Mutating a minibinder against a putative pterin-4-alpha-carbinolamine dehydratase

The starting design is a 92-residue minibinder that lays its fourth strand alongside a strand of the target, with two helices covering the hydrophobic surface next door. The target is a putative pterin-4-alpha-carbinolamine dehydratase from Chloroflexota. All structures and binding outcomes here come from computation, and none has been measured.

Target sequence: MKELLYKSEIEAALADLHGWHYMKGCIVKTVKTEGFLKAISFVNSVAKLSEDQSHHPQISINFSKVSLCVTTHDAGGITKKDIELARKIDHIKC

Starting design: SSEVSVEQRVFKREGYTFTYTKRKRGDDISYTLRITSSSGAVLTVTGDRAEMREMASAMRKAMGDDDDDDDDDDDDEKIMFKLMLYLAKIFR

Predicted starting complex, target first:
């Protein structure tokens, strides 16, 4: 059973997404919102998706800027779960 | 080279773990609040003093607290604690 994606597979999957980059064992995205409350609303939506998928990114807020880091710690890298979560996050309106 | 000091406090309330960190590097002071929910979800919020106070004020108003201007008189630790509590109410 193979869960981990090779770098080439990761990059191919990210090409279909918006603003996600592979770095240091994570796929990462930074979203700039109109203000802190908009950042919180976005984070709340991400948290709901994360609960639904039973897969949680690290979420960091710097005022209006939200940074997400998604990885599968148990697998030691990026799996299809990470890509699926990132794709769903891209569908959040902000 | 640069002198750095770090103050950190950990609080546990209602199943959440809150970590308050103040980092001073020369004249630059930043605050980091880390909130770990009972489900293990992690949220980190960072900013300088003015940003953190603005975020606390925005959250207080959004939560429907009809406070006057208590935030202006509170020390930094009280403001950060209030912000952490507000964030915990919306971050599951």
């Amino acid at each position: 059973m193979k869960e981990l994606l090779y770098k080439s597979e990761i990059e191919a999957a990210l090409a279909d997404l918006h603003g996600w980059h592979y770095m240091k064992g994570c796929i990462v995205k930074t979203v700039k919102t109109e203000g802190f409350l908009k950042a919180i609303s976005f984070v709340n939506s991400v948290a709901k998706l994360s609960e639904d998928q039973s897969h949680h990114p690290q979420i960091s807020i710097n005022f209006s800027k939200v940074s997400l880091c998604v990885t599968t710690h148990d697998a030691g890298g990026i799996t299809k779960k990470d890509i699926e979560l990132a794709r769903k996050i891209d569908h959040i309106k902000c | 080279s640069s002198e750095v000091s770090v103050e950190q406090r950990v609080f546990k309330r209602e199943g959440y773990t809150f970590t308050y960190t103040k980092r001073k590097r020369g004249d630059d002071i930043s605050y980091t609040l880390r909130i770990t929910s009972s489900s293990g979800a992690v949220l980190t919020v960072t900013g300088d003093r003015a940003e953190m106070r603005e975020m606390a004020s925005a959250m207080r108003k959004a939560m429907g607290d009809d406070d006057d201007d208590d935030d202006d008189d509170d020390d930094d630790e009280k403001i950060m604690f209030k912000l952490m509590l507000y964030l915990a109410k919306i971050f599951r």

Binder T44 and T46 pair through their backbones with target I59 and I61, while binder L43 and V45 add side-chain packing. The binder's first helix covers target F36, L37 and F63, and its second reaches target I40 and V43. Mutations always refer to the binder, and each design is compared with the reference, the best design so far.

Q: What does L43F+F91W+R92M do? L43 rests on target I59 and I61, F91 on target V43, and R92 has no lasting contact.

A: Predicted binding is weaker. F43 adds target V43 to its contacts, while W91 shifts to target A47 and I59. The larger rings may be competing for the same patch.

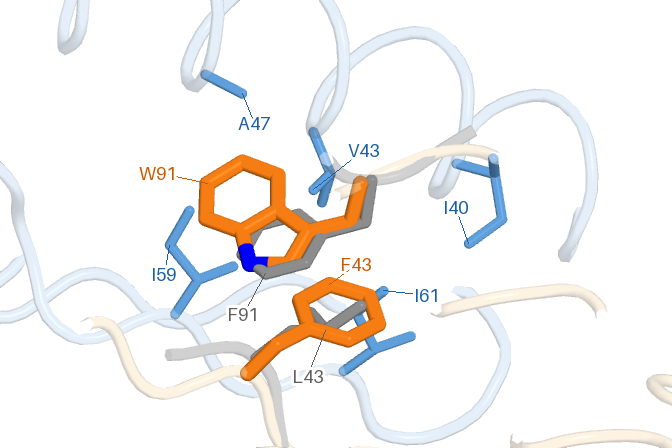
L43F and F91W by target I40, V43, A47, I59 and I61, with old side chains gray, new ones orange and target residues blue. In every panel, a dashed line is a polar contact in that particular model; the text goes by what most predictions agree on, which may be fewer bonds.

Q: How about V45L+E54R+L87I? V45 touches target I61, E54 target F63, and L87 target I40.

A: Predicted affinity decreases. R54 stays on target F63, but L45 only grazes target I61, and both I87 and the unchanged I90 lose target I40. Shape seems to matter even among similar hydrophobic side chains.

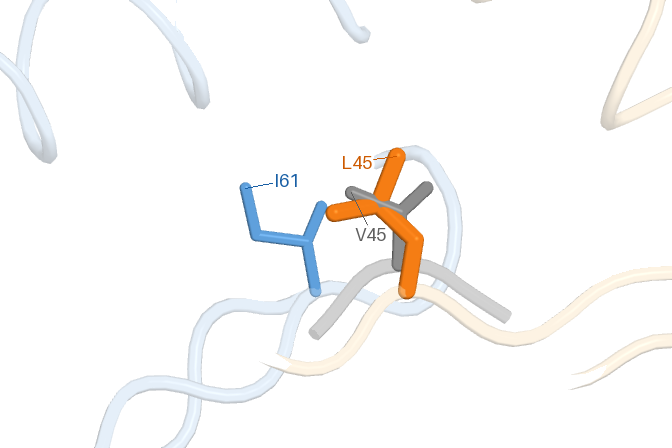
V45L beside target I61.

Q: What happens with Y16F+Y31M+T46S? Of the old residues, only T46 engages the target, pairing with its I61 backbone.

A: The set is predicted to be tolerated, and the reference stays. S46 keeps the pairing and hydrogen-bonds to target N62, and binder A41 settles against target H56, without a clear net benefit.

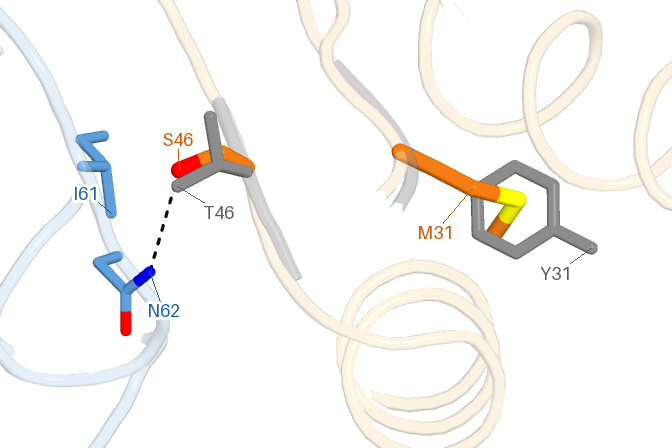
T46S and Y31M, with target I61 and N62.

Q: Next is L43A+E51D+F91M. What follows from changing L43 on target I59 and I61, binder E51 on target F63, and F91 on target V43?

A: This is predicted to be very damaging, and the binder has no reliable placement. Alanine removes most of a central hydrophobic side chain, a plausible cause, though the other mutations may contribute.

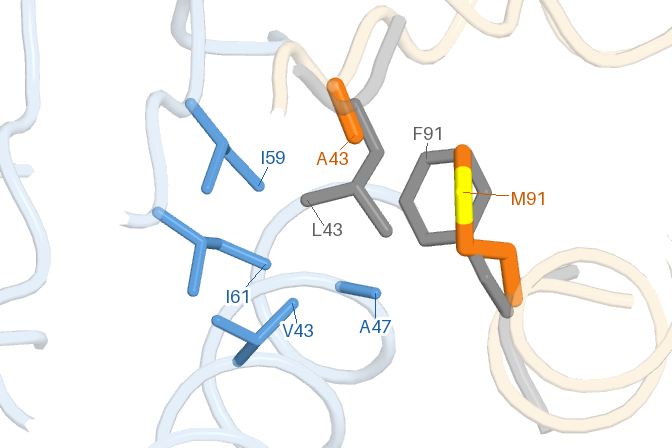
L43A and F91M near target V43, A47, I59 and I61.

Q: What about A41F+V42L+M55L? A41 brushes target H56, V42 brushes target P57 and I59, and M55 lies against target F36 and F63.

A: Predicted binding is much weaker, with the complex too uncertain to read contacts from. A ring at position 41 may not fit, or branched leucine may suit the aromatic patch less well than flexible methionine.

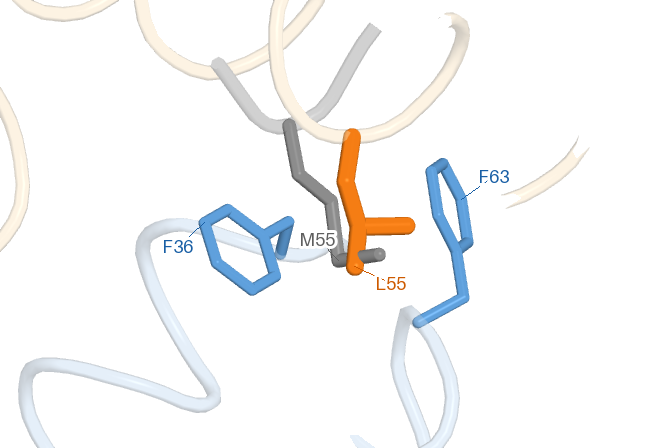
M55L with target F36 and F63.

Q: How does T44S+E54Y+M55W fare? T44 pairs with the target strand and touches its S60, E54 meets target F63, and M55 meets target F36 and F63.

A: Predicted affinity decreases. S44 keeps the pairing but loses target S60, and Y54 leaves target F63. W55 holds both rings and binder M59 gains target I40, apparently too little to offset the lost packing.

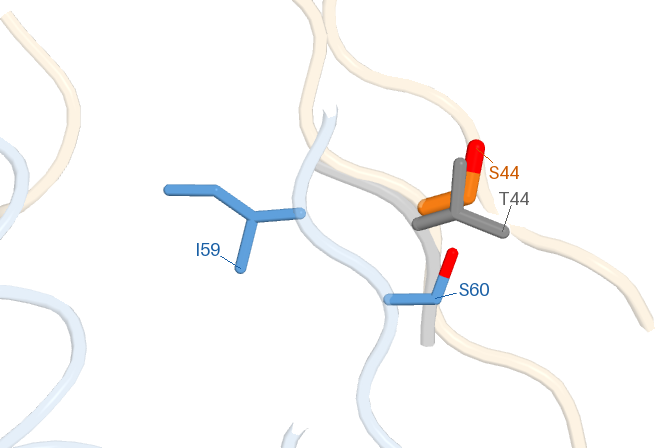
T44S next to target I59 and S60.

Q: What comes of S39K+T46S+A62L? S39 hydrogen-bonds to target E51, T46 pairs with target I61, and A62 sits on target L37.

A: The combination is predicted to be advantageous and becomes the reference. S46 adds backbone and side-chain hydrogen bonds to target N62, K39 has no steady partner here, and L62 only skims target L37. The new bonds may help, but T46S also appeared in a neutral design, so it cannot take sole credit.

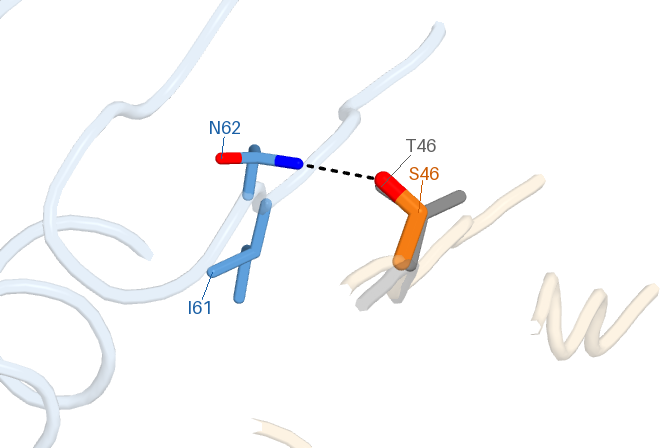
T46S alongside target I61 and N62.

Q: And F18Y+T36I+F91L? In the new reference, none of these residues, F91 included, touches the target consistently.

A: Predicted binding is stronger, and all three mutations are carried forward. The new side chains make no regular contact either, so the interface does not explain the gain. An effect on the binder's own fold is possible.

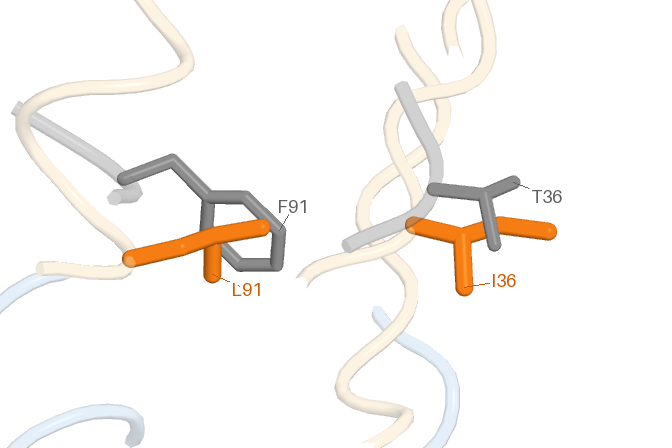
F91L and T36I, with no target residue close enough to draw.

Q: What does E7K+K24R+A50K do at three positions with no lasting target contact?

A: Predicted affinity is essentially unchanged, so the reference stands. The new residues also stay clear of the target, which probably explains why the added positive charge matters little.

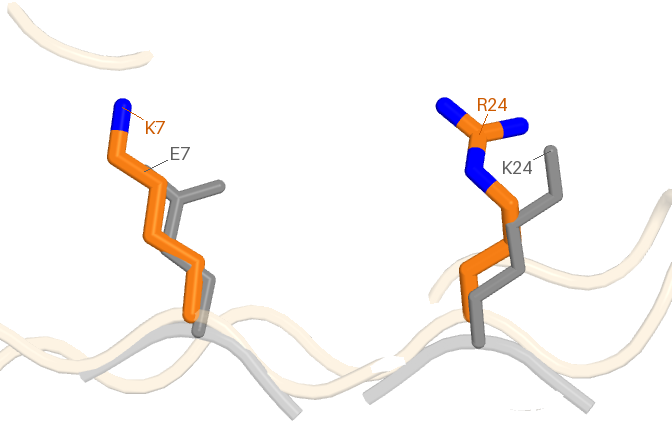
E7K and K24R, with no target residue in drawing range.

Q: What about L43F+S46G+M55D+L62F? L43 contacts target I59 and I61, S46 bonds to target I61 and N62, M55 covers target F36 and F63, and L62 grazes target I40.

A: Predicted affinity decreases sharply, and no dependable binding mode emerges. Aspartate brings charge to an aromatic patch and glycine can loosen a strand. Either could hurt, as could the added rings.

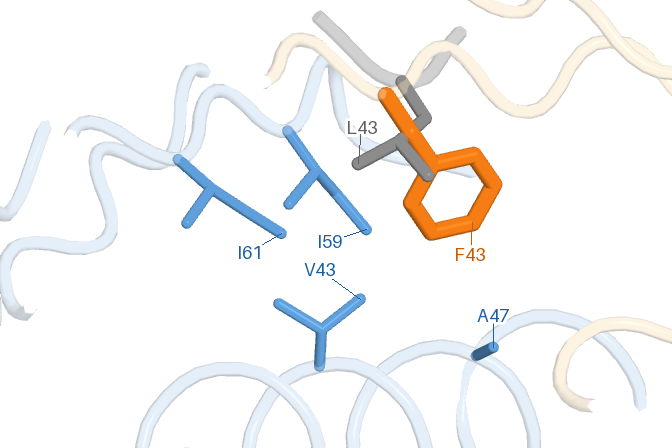
L43F among target V43, A47, I59 and I61.

Q: How does G47L+M59E+L87H turn out? G47 lightly touches target N62, M59 lies on target F36 and I40, and L87 just reaches target I40.

A: It is predicted to be severely damaging, leaving the binder's position uncertain. Glutamate and histidine would put polar groups against hydrophobic surface, where losing their water is likely to be costly.

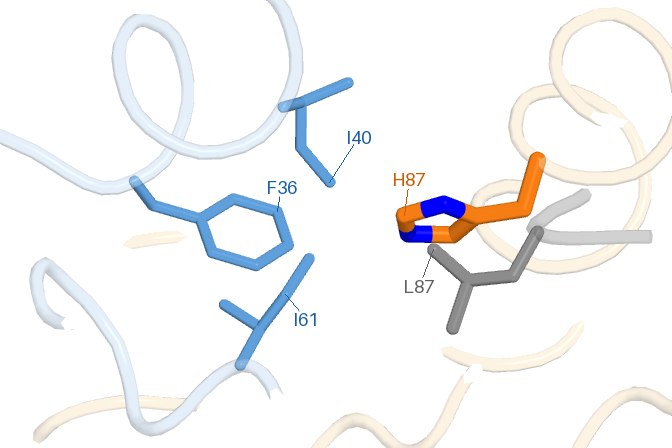
L87H near target F36, I40 and I61.

Q: What happens with Y16F+D27N+D28E+L83F? None of the old residues has a steady hold on the target.

A: Predicted affinity increases, and this design is the new reference. F83 now meets target F36, while S46 bonds to target N62 through the backbone instead of the side chain. The aromatic contact is an appealing explanation, since the other new residues stay off the target, but it is not tested alone.

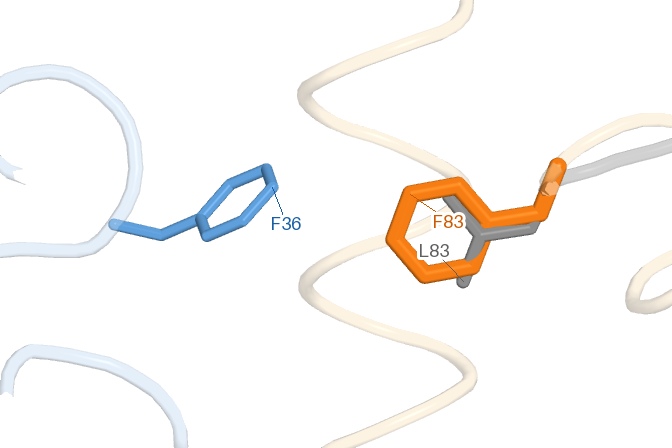
L83F beside target F36.

Q: What about G47K+E51L+L91F+R92Q? These are all glancing contacts: G47 with target N62, binder E51 with target N62 and F63, and L91 and R92 with target E51.

A: Predicted binding is far weaker, and the model cannot place the binder with confidence. Both designs that replace G47 fare badly, hinting that there is little room there, though each carries other mutations.

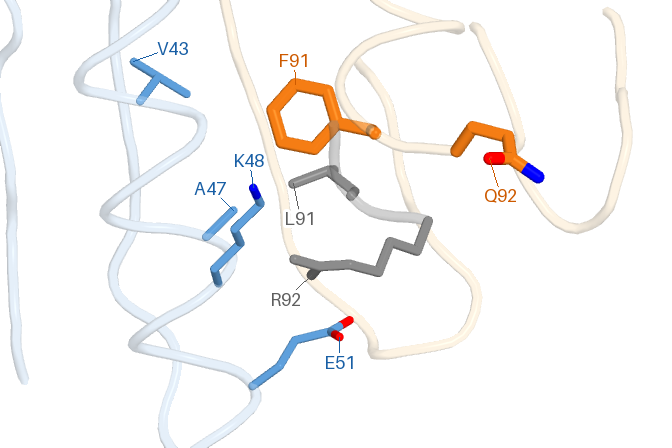
L91F and R92Q by target V43, A47, K48 and E51.

Q: What is the effect of D48A+D68E+F81I, where the old residues make no regular target contact?

A: These mutations are predicted to be tolerated but are not kept. None creates a contact, which fits the unchanged outcome.

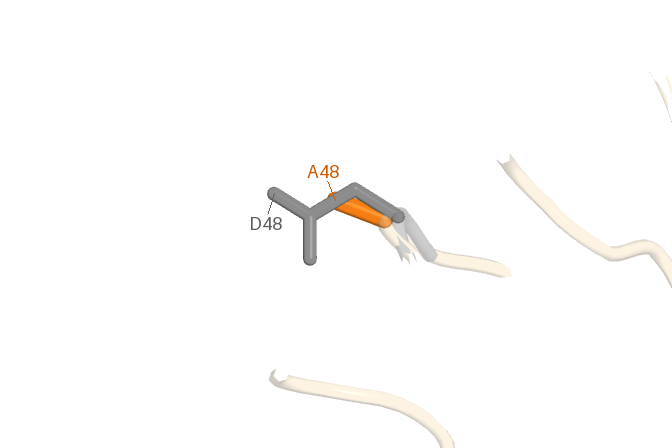
D48A, with no target residue near enough to show.

Q: And S57K+D70E+D72N? These helix and loop residues also lack steady target partners.

A: Predicted binding is about the same, and the reference is retained. The new residues stay off the target. Binder I90 picks up target N44, with no evident benefit.

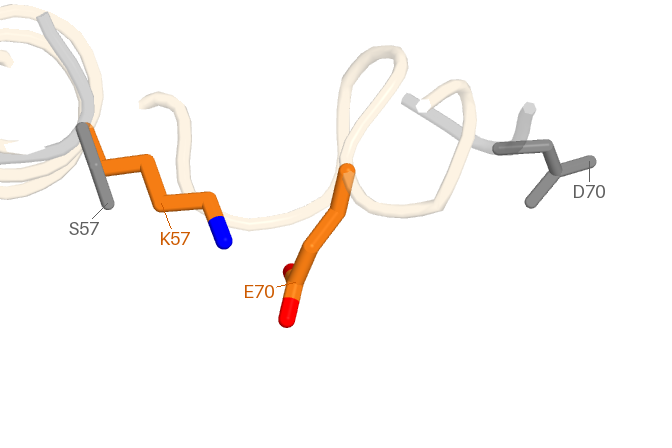
S57K and D70E, with no target residue close enough to appear.

Q: How does L43W+A58T+M59V+L91Y do? L43 sits on target I59 and I61, A58 on target F36 and L37, and M59 on target F36 and I40, while L91 skims target E51.

A: Predicted affinity decreases greatly. W43 reaches target V43 and A47 but leaves I61, and V59 loses target I40 and only grazes F36. T58 keeps its contacts, and Y91 hydrogen-bonds to target N44 and touches A47. New contacts at the rim apparently cannot replace central packing.

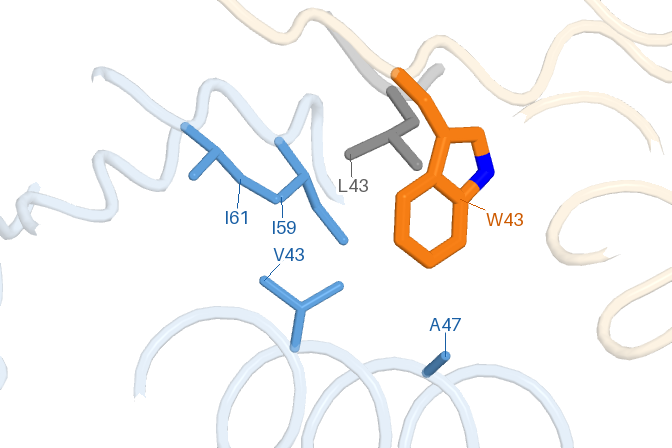
L43W with target V43, A47, I59 and I61.

Q: What follows from A41H+V42M+I90Q? A41 rests on target H56, V42 touches target Q58 and pairs with I59, and I90 lies on target I40.

A: The set is predicted to be strongly damaging. H41 and M42 keep their contacts, but Q90 leaves target I40 and merely brushes N44 and A47. A salt bridge that binder K39 makes with target E51 in the reference also disappears. Losing it and the hydrophobic cover on target I40 may explain the drop.

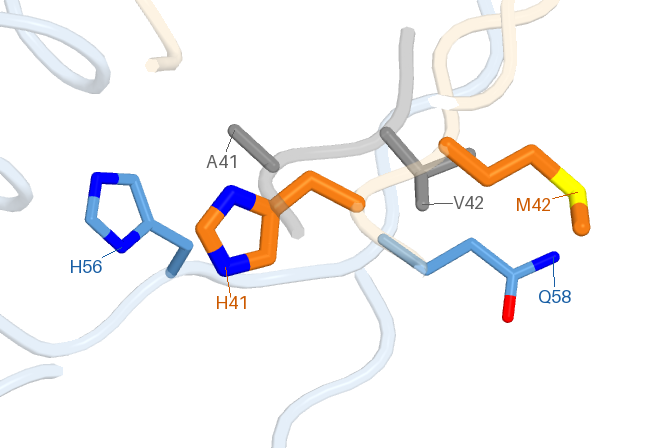
V42M and A41H beside target H56 and Q58.

Q: What about A41G+V45Y+F83Y? A41 contacts target H56, V45 target I61, and F83 target F36.

A: Predicted binding is much weaker, with no trustworthy arrangement of the complex. Tyrosine may crowd the space that valine fills, and both new hydroxyls could end up against hydrophobic surface.

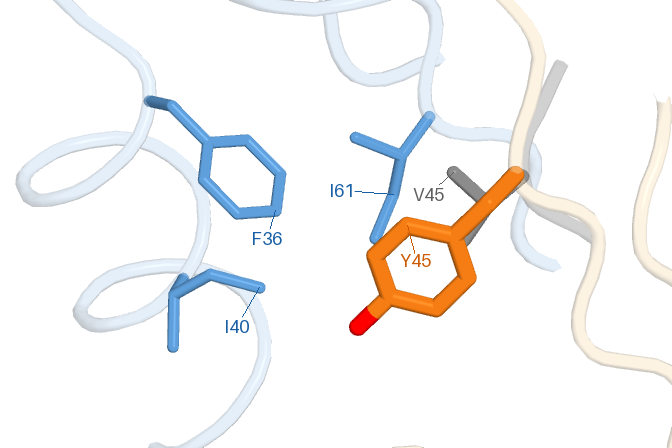
V45Y near target F36, I40 and I61.

Q: What does V42L+M55S+A58I do? V42 engages target Q58 and I59, M55 target F36 and F63, and A58 target F36 and L37.

A: It is predicted to be tolerated, and the reference stays. L42 and I58 keep their contacts, while S55 retains target F36 but loses F63. Methionine is therefore not essential here, although the larger I58 may be compensating.

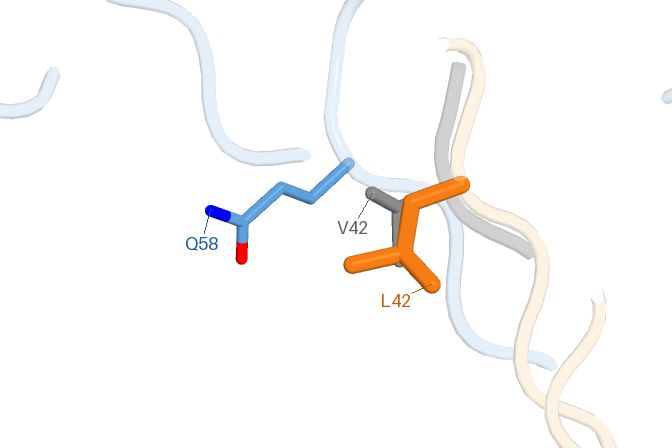
V42L next to target Q58.

The best design overall carries S39K+T46S+A62L, F18Y+T36I+F91L and Y16F+D27N+D28E+L83F. Its predicted binding is far stronger than that of the starting design, and its interface is modelled with confidence.

Final design: SSEVSVEQRVFKREGFTYTYTKRKRGNEISYTLRIISSKGAVLTVSGDRAEMREMASAMRKLMGDDDDDDDDDDDDEKIMFKFMLYLAKILR

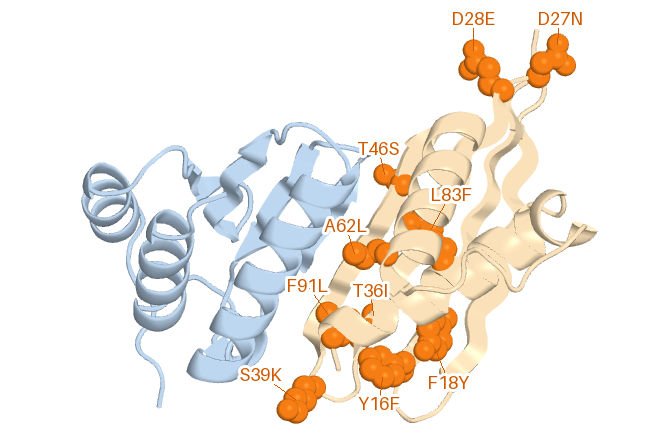
The final complex, with the target pale blue, the binder pale orange and side chains that differ from the start as orange spheres.

The predictions favor a binder that extends the target's sheet, with binder positions 42, 44 and 46 pairing along target I59 to N62. Valine or leucine serves at 42, threonine at 44 adds packing on target S60, and serine suits 46. Leucine at 43 and valine at 45 appear well sized for target I59 and I61. Alanine at 41 fits against target H56, and lysine at 39 can reach target E51.

Beside the strand, the predictions favor hydrophobic cover for target F36, L37, I40 and F63: methionine at binder position 59, phenylalanine at 83, isoleucine at 90, and alanine or isoleucine at 58. Methionine at 55 spans both target rings, though serine is tolerated in one combination, and glutamate at 54 also leans on target F63. Since mutations always come in groups, the cautions are inferences: avoid aromatic rings at 43 and 45, replacing A41 or G47, negative charge at 55 or 59, and polar side chains at 87 or 90.